# Edits to a helical minibinder against a Calditrichota acyloxyacyl hydrolase

The target was a protein from Calditrichota annotated as an acyloxyacyl hydrolase, of which the sequence used may represent one domain. Its site combined a largely hydrophobic surface of β-strands with loops offering exposed backbone and polar side chains.

Target sequence: MSRGLSINTVVRLSLVMSFLIFGKICAQEAHQLNLSVTLSGHIFIGVGYTYSFDQNWQAGATVLLAPETGLPFAFNIGGGYLSNGQNWRARLWGEYMIIASPPDPDKRKILPMINFVPGVVYYDGKHNEYSAEVWLSYLPVQKKFAPTGLEFQYGRHF

Starting binder, 83 residues: RRRRRLERFYERLLREWYEIVFDDDSDLSDDEFSDFFSFSISFSIYYLLRILFDLLGIDDLDDLFDRLLDYYERRYERFRRRR

Predicted structure:
Amino acid sequence: MSRGLSINTVVRLSLVMSFLIFGKICAQEAHQLNLSVTLSGHIFIGVGYTYSFDQNWQAGATVLLAPETGLPFAFNIGGGYLSNGQNWRARLWGEYMIIASPPDPDKRKILPMINFVPGVVYYDGKHNEYSAEVWLSYLPVQKKFAPTGLEFQYGRHF
Amino acid sequence: RRRRRLERFYERLLREWYEIVFDDDSDLSDDEFSDFFSFSISFSIYYLLRILFDLLGIDDLDDLFDRLLDYYERRYERFRRRR
Repeated sequence: MSRGLSINTVVRLSLVMSFLIFGKICAQEAHQLNLSVTLSGHIFIGVGYTYSFDQNWQAGATVLLAPETGLPFAFNIGGGYLSNGQNWRARLWGEYMIIASPPDPDKRKILPMINFVPGVVYYDGKHNEYSAEVWLSYLPVQKKFAPTGLEFQYGRHF
Repeated sequence: RRRRRLERFYERLLREWYEIVFDDDSDLSDDEFSDFFSFSISFSIYYLLRILFDLLGIDDLDDLFDRLLDYYERRYERFRRRR
């Protein structure tokens, strides 16, 4: 125990490890902008962002809006696992979502949902990703679980 | 006219959807809850397809779409009566 690490050494090692991790992530085209259509009774149009920590683990967030039906919206944030593969991959995604009712005639009501989102993903081997996935939702206020949506997504890697 | 019937039914469906999602005193069973969302997903697929075919100017399937709307309306009325 005579050779503990000094606080300056710990700070410097942490900074070096952070730069190495950040540099690796940037070199992998780790960013992705997504467009989605989710069929849930409503037809939600979503715009989202996904960050890939490595080839298997991702996190992201999405804003959804249903323009045909009074402009309810949803916002989610979550993460998931993407299987190995060249073109076809499986994804297991989990997210916390809030969903808001249309604003008229009363204030929007806002409720949480927890979505388990298994799906399949196709890479074209360049920059384009296509996916189809299912929202398996738990509504904690209602204490109910149901398949609440079918989602199709396009993602552009950069 | 047929567009108005479709839109009126969709509005009714989505009001029920909001009552079920946002009303925490719903008396639906687990099976009824899941059945409603499965029905709602199915109808939203149908609605999207109907809009897309109308935008593309394709009317060859209009009779099928009308029969499907009849089906969805009957299925929804059965759901309402069990509540």

The binder presented two helices to this site. From the first, Tyr10 and Trp17 hydrogen-bonded to the backbone of target Gly41 and Ser40, respectively, while binder Phe22 lay against a patch including target Ile99 and Leu111. From the second, Phe33, Phe37, Ile41 and Leu48 covered the strands, and binder Ser44 sat beside target Gly41.

Each mutant was made from, and compared with, the best design at that point, termed the parent. All structures and outcomes came from a computational model, and none was measured in an assay.

## L28I, D30F and I41L

Together, L28I, D30F and I41L were predicted to be strongly unfavorable for binding. In the parent, binder Leu28, in the connecting loop, hydrogen-bonded through its backbone to target Lys144, which also formed a salt bridge with binder Asp30. Binder Ile41 rested on target Thr148 and Gly149. Phenylalanine cannot keep the salt bridge, a plausible cost, but the mutant could not be placed reliably and no edit could be singled out.

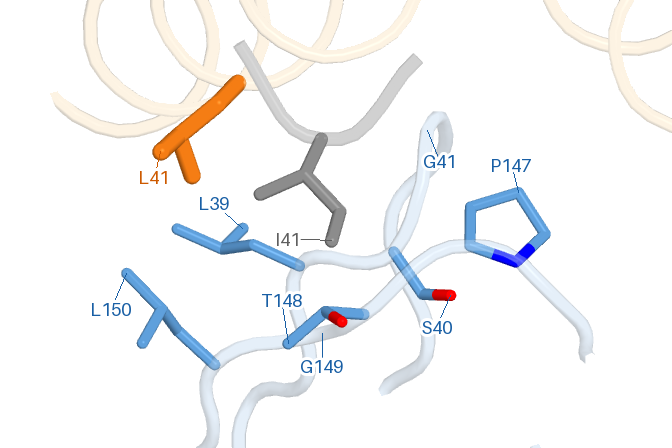
Binder edit I41L, with the old side chain in gray, the new one in orange and target residues, including Leu39, Thr148 and Gly149, in blue. Dashes in these pictures mark polar contacts in a single prediction; the discussion ignores those that don't recur across predictions.

## W17Y, F22Y and I41M

Modeling suggested that, upon W17Y, F22Y and I41M, the binder lost much of its affinity for the target. The edits altered binder residues facing the target's Ser40 loop, Ile99 patch and Thr148 strand all at once. No dependable arrangement of the complex emerged, so the cause remained unresolved.

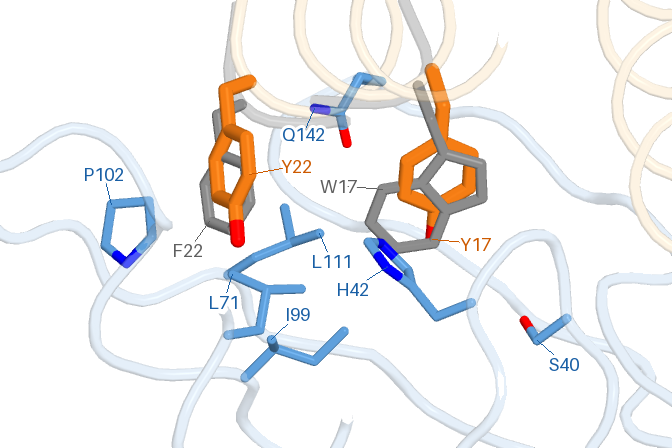
Binder edits F22Y and W17Y with target Ser40, His42, Ile99 and Leu111.

## S34V, I45A and I51R

Computed against the parent, the combination of S34V, I45A and I51R was positive for binding. All three lay in the second helix. Binder Val34 settled against target Ala146, which serine had only grazed, and binder Ala45 remained marginal to the interface. Binder Arg51 formed a salt bridge with target Glu68, where isoleucine had made no lasting contact. The added nonpolar packing and charge pairing may have outweighed the loss of backbone hydrogen bonds to target Gln142, although the edits were not separated. This mutant became the parent.

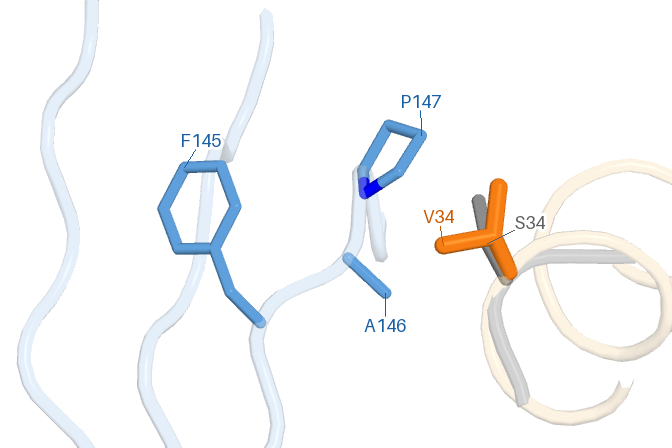
Binder edit S34V with target Phe145, Ala146 and Pro147.

## L13Y and W17Y

Swapped into the parent, L13Y and W17Y impaired predicted binding. Binder Tyr13 reached target Gly41 from a previously unengaged position in the first helix. Binder Tyr17 kept the hydrogen bond to the backbone of target Ser40 but lacked the larger indole's contact with target Ile99. Elsewhere, binder Phe22 lost a backbone hydrogen bond to target Lys109. These changes did not reveal which edit was responsible.

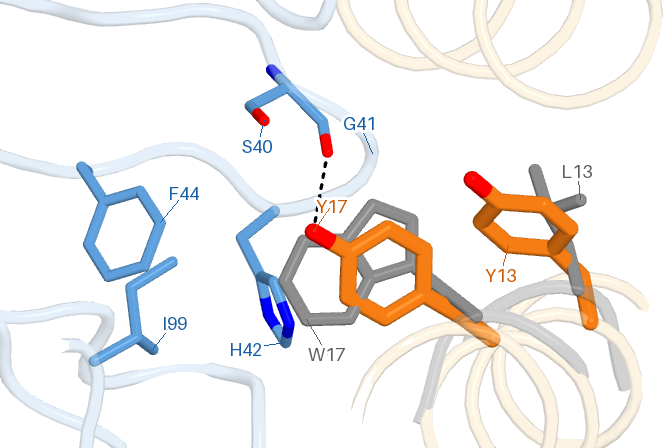
Binder edits W17Y and L13Y with target Ser40, Gly41, His42 and Ile99.

## Y18R

With Y18R, binding to the target rose, according to the model. Binder Tyr18, in the first helix, had leaned on target Pro102. Arginine instead lay against target His42 and hydrogen-bonded both to it and to the backbone of target Thr69. A long, flexible hydrogen-bond donor probably suited these polar loops better than an aromatic ring. The edit was carried forward, although binder Arg51 lost its salt bridge in this model.

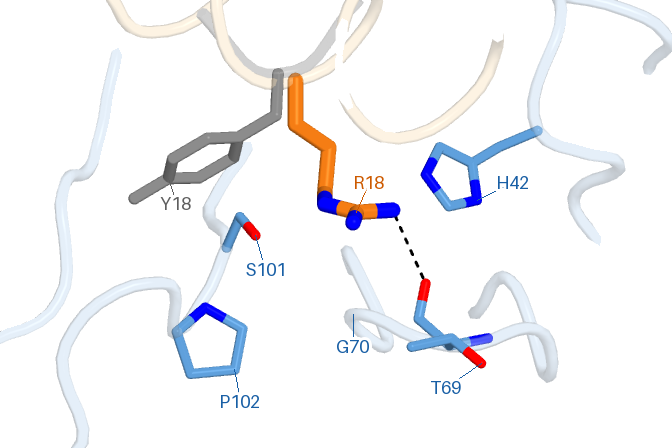
Binder edit Y18R with target His42, Thr69 and Pro102.

## Y10L, L28F and S44G

The set Y10L, L28F and S44G was highly unfavorable for predicted binding. Binder Tyr10 and Ser44 had both hydrogen-bonded to the backbone of target Gly41, and neither replacement carried a hydroxyl. This may have loosened both helices from that loop. However, the binder's placement was uncertain, and an effect of its bulkier Phe28 could not be excluded.

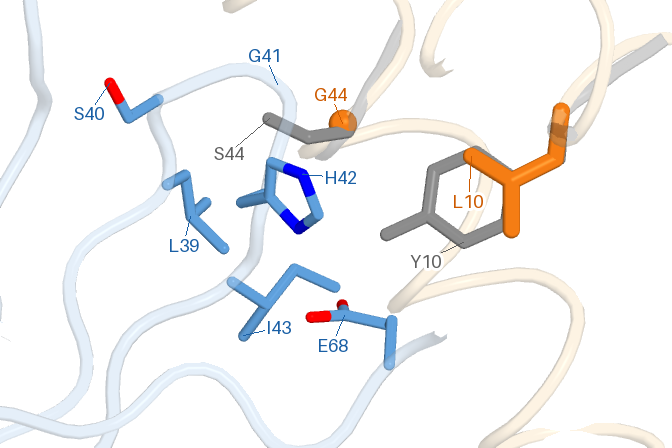
Binder edits S44G and Y10L, laid onto the parent's pose, with target Leu39, Gly41 and Glu68.

## S44N

Upon S44N alone, the modeled binder lost affinity sharply. Binder Ser44 had fitted against target Leu39 and Gly41 while hydrogen-bonding to the latter's backbone. Asparagine bonded instead to the backbone of target Ser40 and touched target Ile43, and binder Tyr10 and Trp17 lost their hydrogen bonds to this loop. The larger amide apparently disturbed the surrounding network.

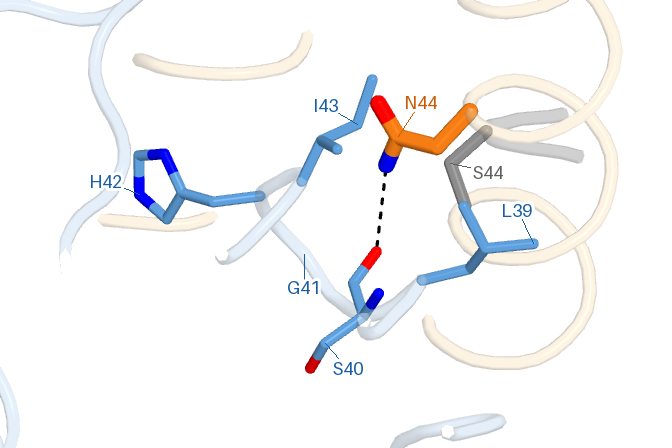
Binder edit S44N with target Leu39, Ser40, Gly41 and Ile43.

## D24S, S44E and L48A

Relative to the parent, the computed outcome of D24S, S44E and L48A was strongly negative for binding. Binder Glu44 hydrogen-bonded to the backbone of target Ser40 and Gly41, but binder Trp17 and Arg18 lost their bonds to the same loop. Binder Ala48 gave up leucine's packing against target Leu39 and Ile43, while binder position 24 stayed peripheral. Crowding at the loop and reduced hydrophobic cover could both have contributed.

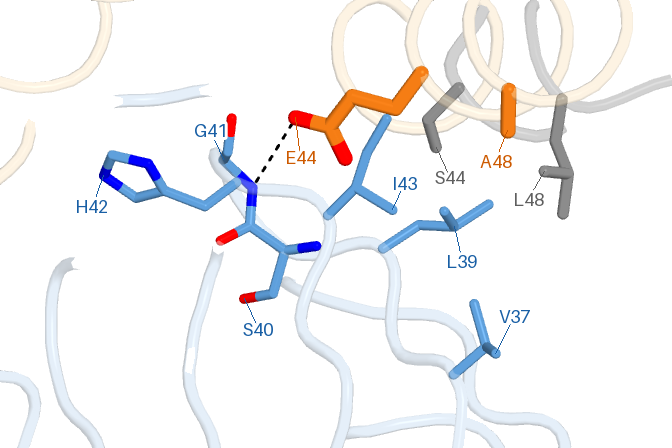
Binder edits S44E and L48A with target Leu39, Ser40, Gly41 and Ile43.

## S44L

Introduced into the parent, S44L severely impaired modeled binding. The prediction gave no trustworthy pose from which to read new contacts. Leucine presumably added too much bulk where the second helix approached target Gly41, while offering no side-chain hydrogen bond.

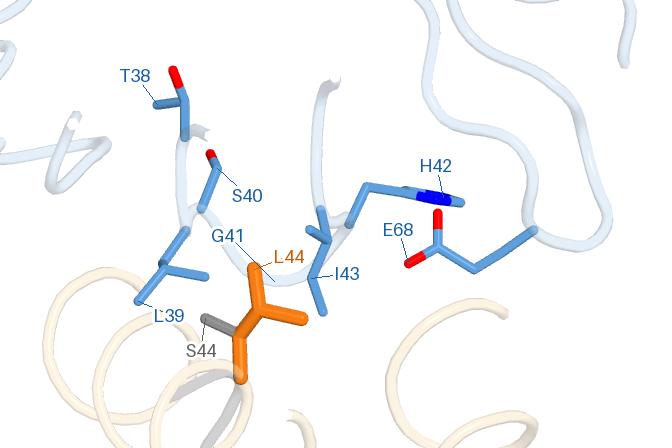
Binder edit S44L, laid onto the parent's pose, with target Leu39, Gly41 and Ile43.

## F22M

When F22M was tried, predicted binding dropped. Binder Met22 kept most of phenylalanine's partners, including target Ile99 and Leu111, but not target Ala100. Binder Arg18 also lost its hydrogen bond to target His42. A flexible chain probably covered this patch less well than a broad, rigid ring.

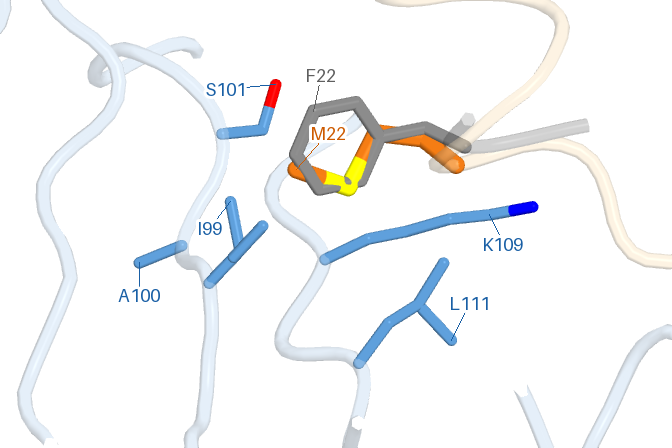
Binder edit F22M with target Ile99, Ala100, Ser101, Lys109 and Leu111.

## R18Q and F22L

The pair R18Q and F22L was computed to be unfavorable for binding. Binder Gln18 still touched target His42 but made none of arginine's hydrogen bonds, and binder Leu22 no longer packed against target Ile99 or Ala100. Either smaller side chain could have accounted for the decline.

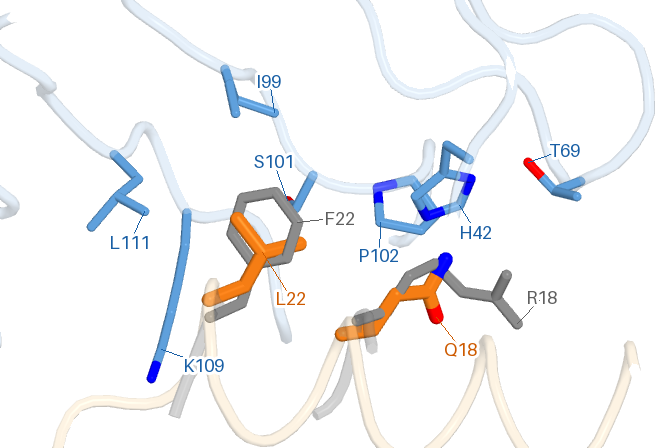
Binder edits F22L and R18Q with target His42, Thr69, Ile99 and Leu111.

## S44G

Modeling indicated that S44G by itself cost the binder much of its affinity. Binder Gly44 only brushed target Leu39 and Ile43, and serine's hydrogen bond to target Gly41 disappeared. So did those from binder Tyr10 and Arg18 to the same loop. Small size was thus insufficient, suggesting that serine helped organize this region, although glycine may also have destabilized the helix.

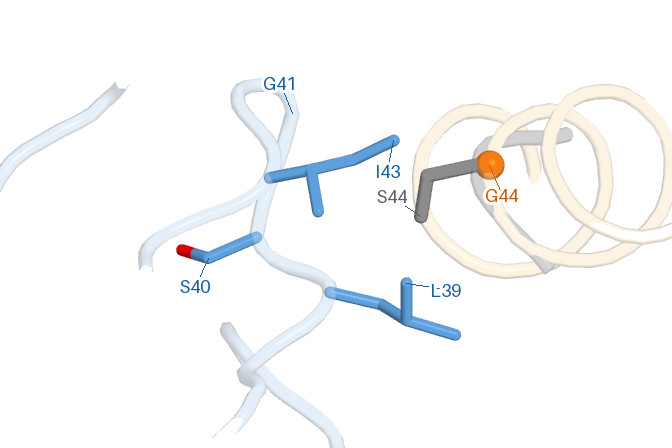
Binder edit S44G with target Leu39, Ser40, Gly41 and Ile43.

## W17Y and S38R

Computed against the parent, W17Y with S38R was positive for binding. Binder Tyr17 gave up contacts with target Phe44 and Ile99, but kept the bond to the backbone of target Ser40 and gained a hydrogen bond to its side chain. Binder Arg18 moved from target His42 to Ser101, whereas binder Arg38, in the second helix, had no persistent target partner.

A phenolic hydroxyl can both donate and accept hydrogen bonds, which may have suited this loop. However, W17Y had also appeared in two poorer mutants, so the outcome seemed to depend on the accompanying edits, and an indirect benefit of S38R remained possible. Both edits were carried forward.

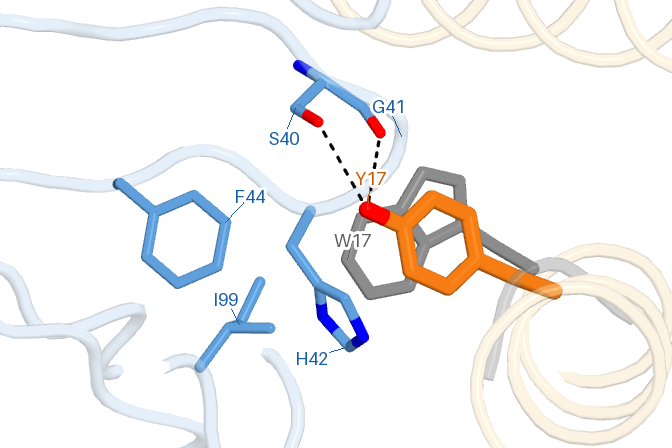
Binder edit W17Y with target Ser40, Gly41, His42, Phe44 and Ile99.

## Y17F and S29E

Swapped into the new parent, Y17F and S29E greatly impaired predicted binding. Binder Phe17 still lay against the target loop but could not hydrogen-bond to its Ser40, and binder Tyr10 lost its bond to target Gly41. Binder loop position 29 only skimmed target Lys144 before and after, making the missing hydroxyl the likelier cause.

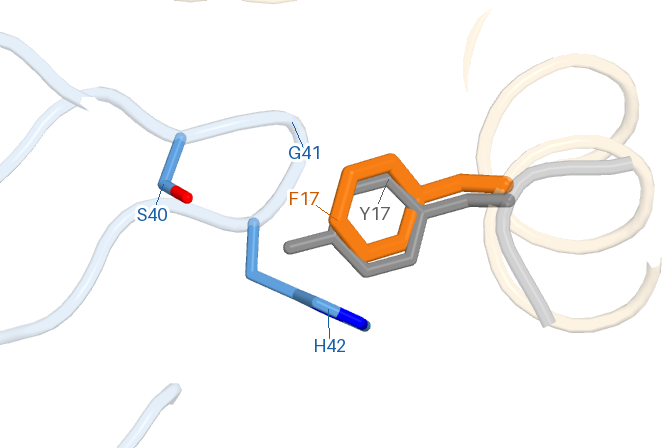
Binder edit Y17F with target Ser40, Gly41 and His42.

## S44P and L48F

With S44P and L48F, binding fell steeply in the model. In this parent, binder Ser44 packed against target Gly41 and Ile43, and binder Leu48 made only light contact. Proline kept that packing and added target Leu39, while binder Phe48 found no stable partner. Binder Arg18 lost its hydrogen bond to target Ser101. The local contacts explained little, though proline may have distorted the second helix.

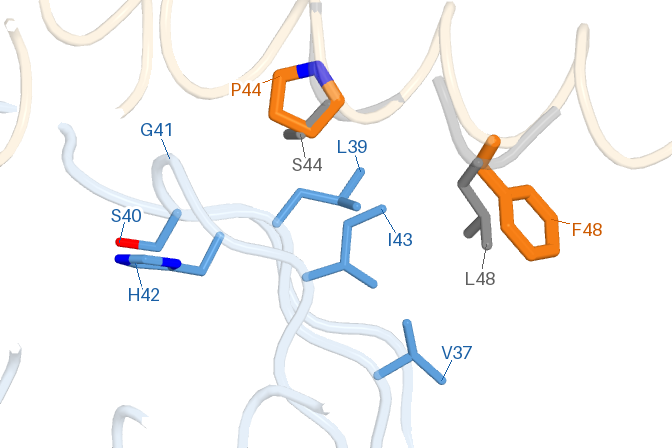
Binder edits S44P and L48F with target Val37, Leu39, Gly41 and Ile43.

## Y17F, I20F and L28V

In combination, Y17F, I20F and L28V were predicted to be very unfavorable for binding. Binder Val28 preserved the backbone hydrogen bond to target Lys144, and binder Phe20 lost only a glancing contact with target Gln142. The hydrogen bonds from binder positions 10 and 17 to the target's Ser40 loop again vanished, which seemed the more consequential change.

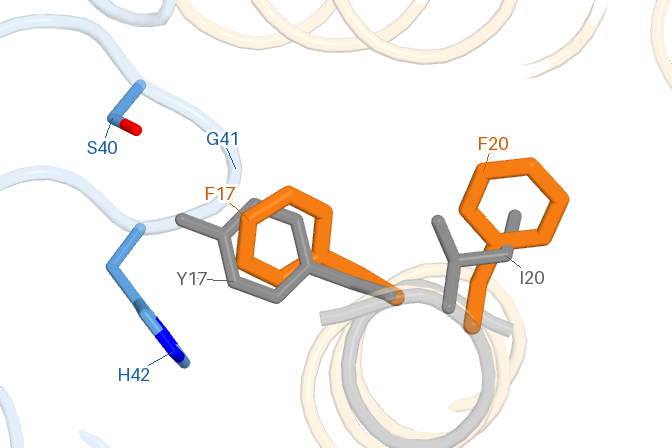
Binder edits Y17F and I20F with target Ser40, Gly41 and His42.

## Y17F and A45L

Modeling suggested a large loss of affinity upon Y17F and A45L. Binder Leu45 made fuller contact with target Leu39, but binder positions 10 and 17 once more lost their hydrogen bonds to target Gly41 and Ser40. Although Y17F was never tested alone, the same pattern with different companions pointed to the tyrosine hydroxyl.

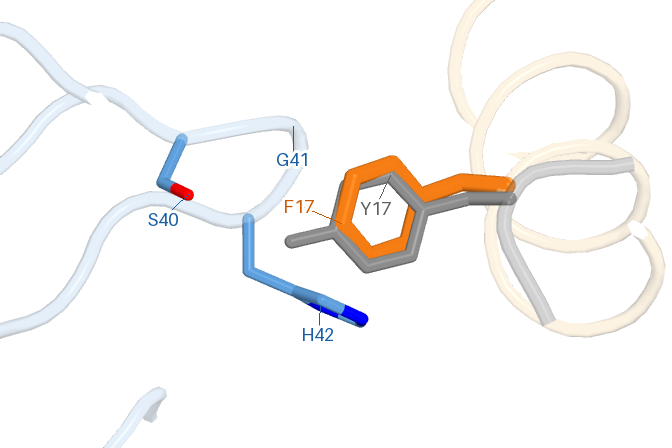
Binder edit Y17F beside target Ser40, Gly41 and His42.

## The final design and the features the predictions favored

The best design was the mutant that introduced W17Y and S38R, retaining Y18R, S34V, I45A and I51R. Its predicted binding was far better than that of the starting design, and its interface was modeled with confidence.

Final sequence: RRRRRLERFYERLLREYREIVFDDDSDLSDDEFVDFFRFSISFSAYYLLRRLFDLLGIDDLDDLFDRLLDYYERRYERFRRRR

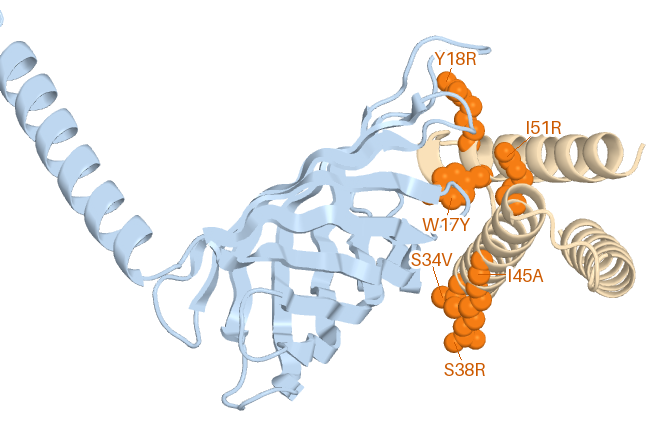
The whole final complex, with the target in pale blue, the binder in pale orange and side chains differing from the start as orange spheres.

At the target's Ser40–His42 loop, the predictions favored hydroxyl-bearing binder residues: Tyr10 and Tyr17 as hydrogen-bond partners and a compact Ser44, with Leu14 packing alongside. Nearby, they preferred arginine at binder position 18, which finally bonded to target Ser101 and the backbone of target Pro102 and Lys107. Phenylalanine was preferred at binder position 22, against target Ile99, Ala100 and Leu111.

Nonpolar binder residues Phe33, Val34, Phe37 and Ile41 covered the strands. Binder Asp23, Asp30 and Arg51 paired with target Lys109, Lys144 and Glu68, respectively, and the backbone of binder Val21 and Leu28 engaged target Gln142 and Lys144. The separate contributions of these residues were not tested.

The predictions argued most directly against replacing binder Ser44, whether with a larger residue or with glycine, and against exchanging the ring of binder Phe22 for an aliphatic chain. They also consistently disfavored designs with phenylalanine at binder position 17, even when hydrophobic contact was added elsewhere.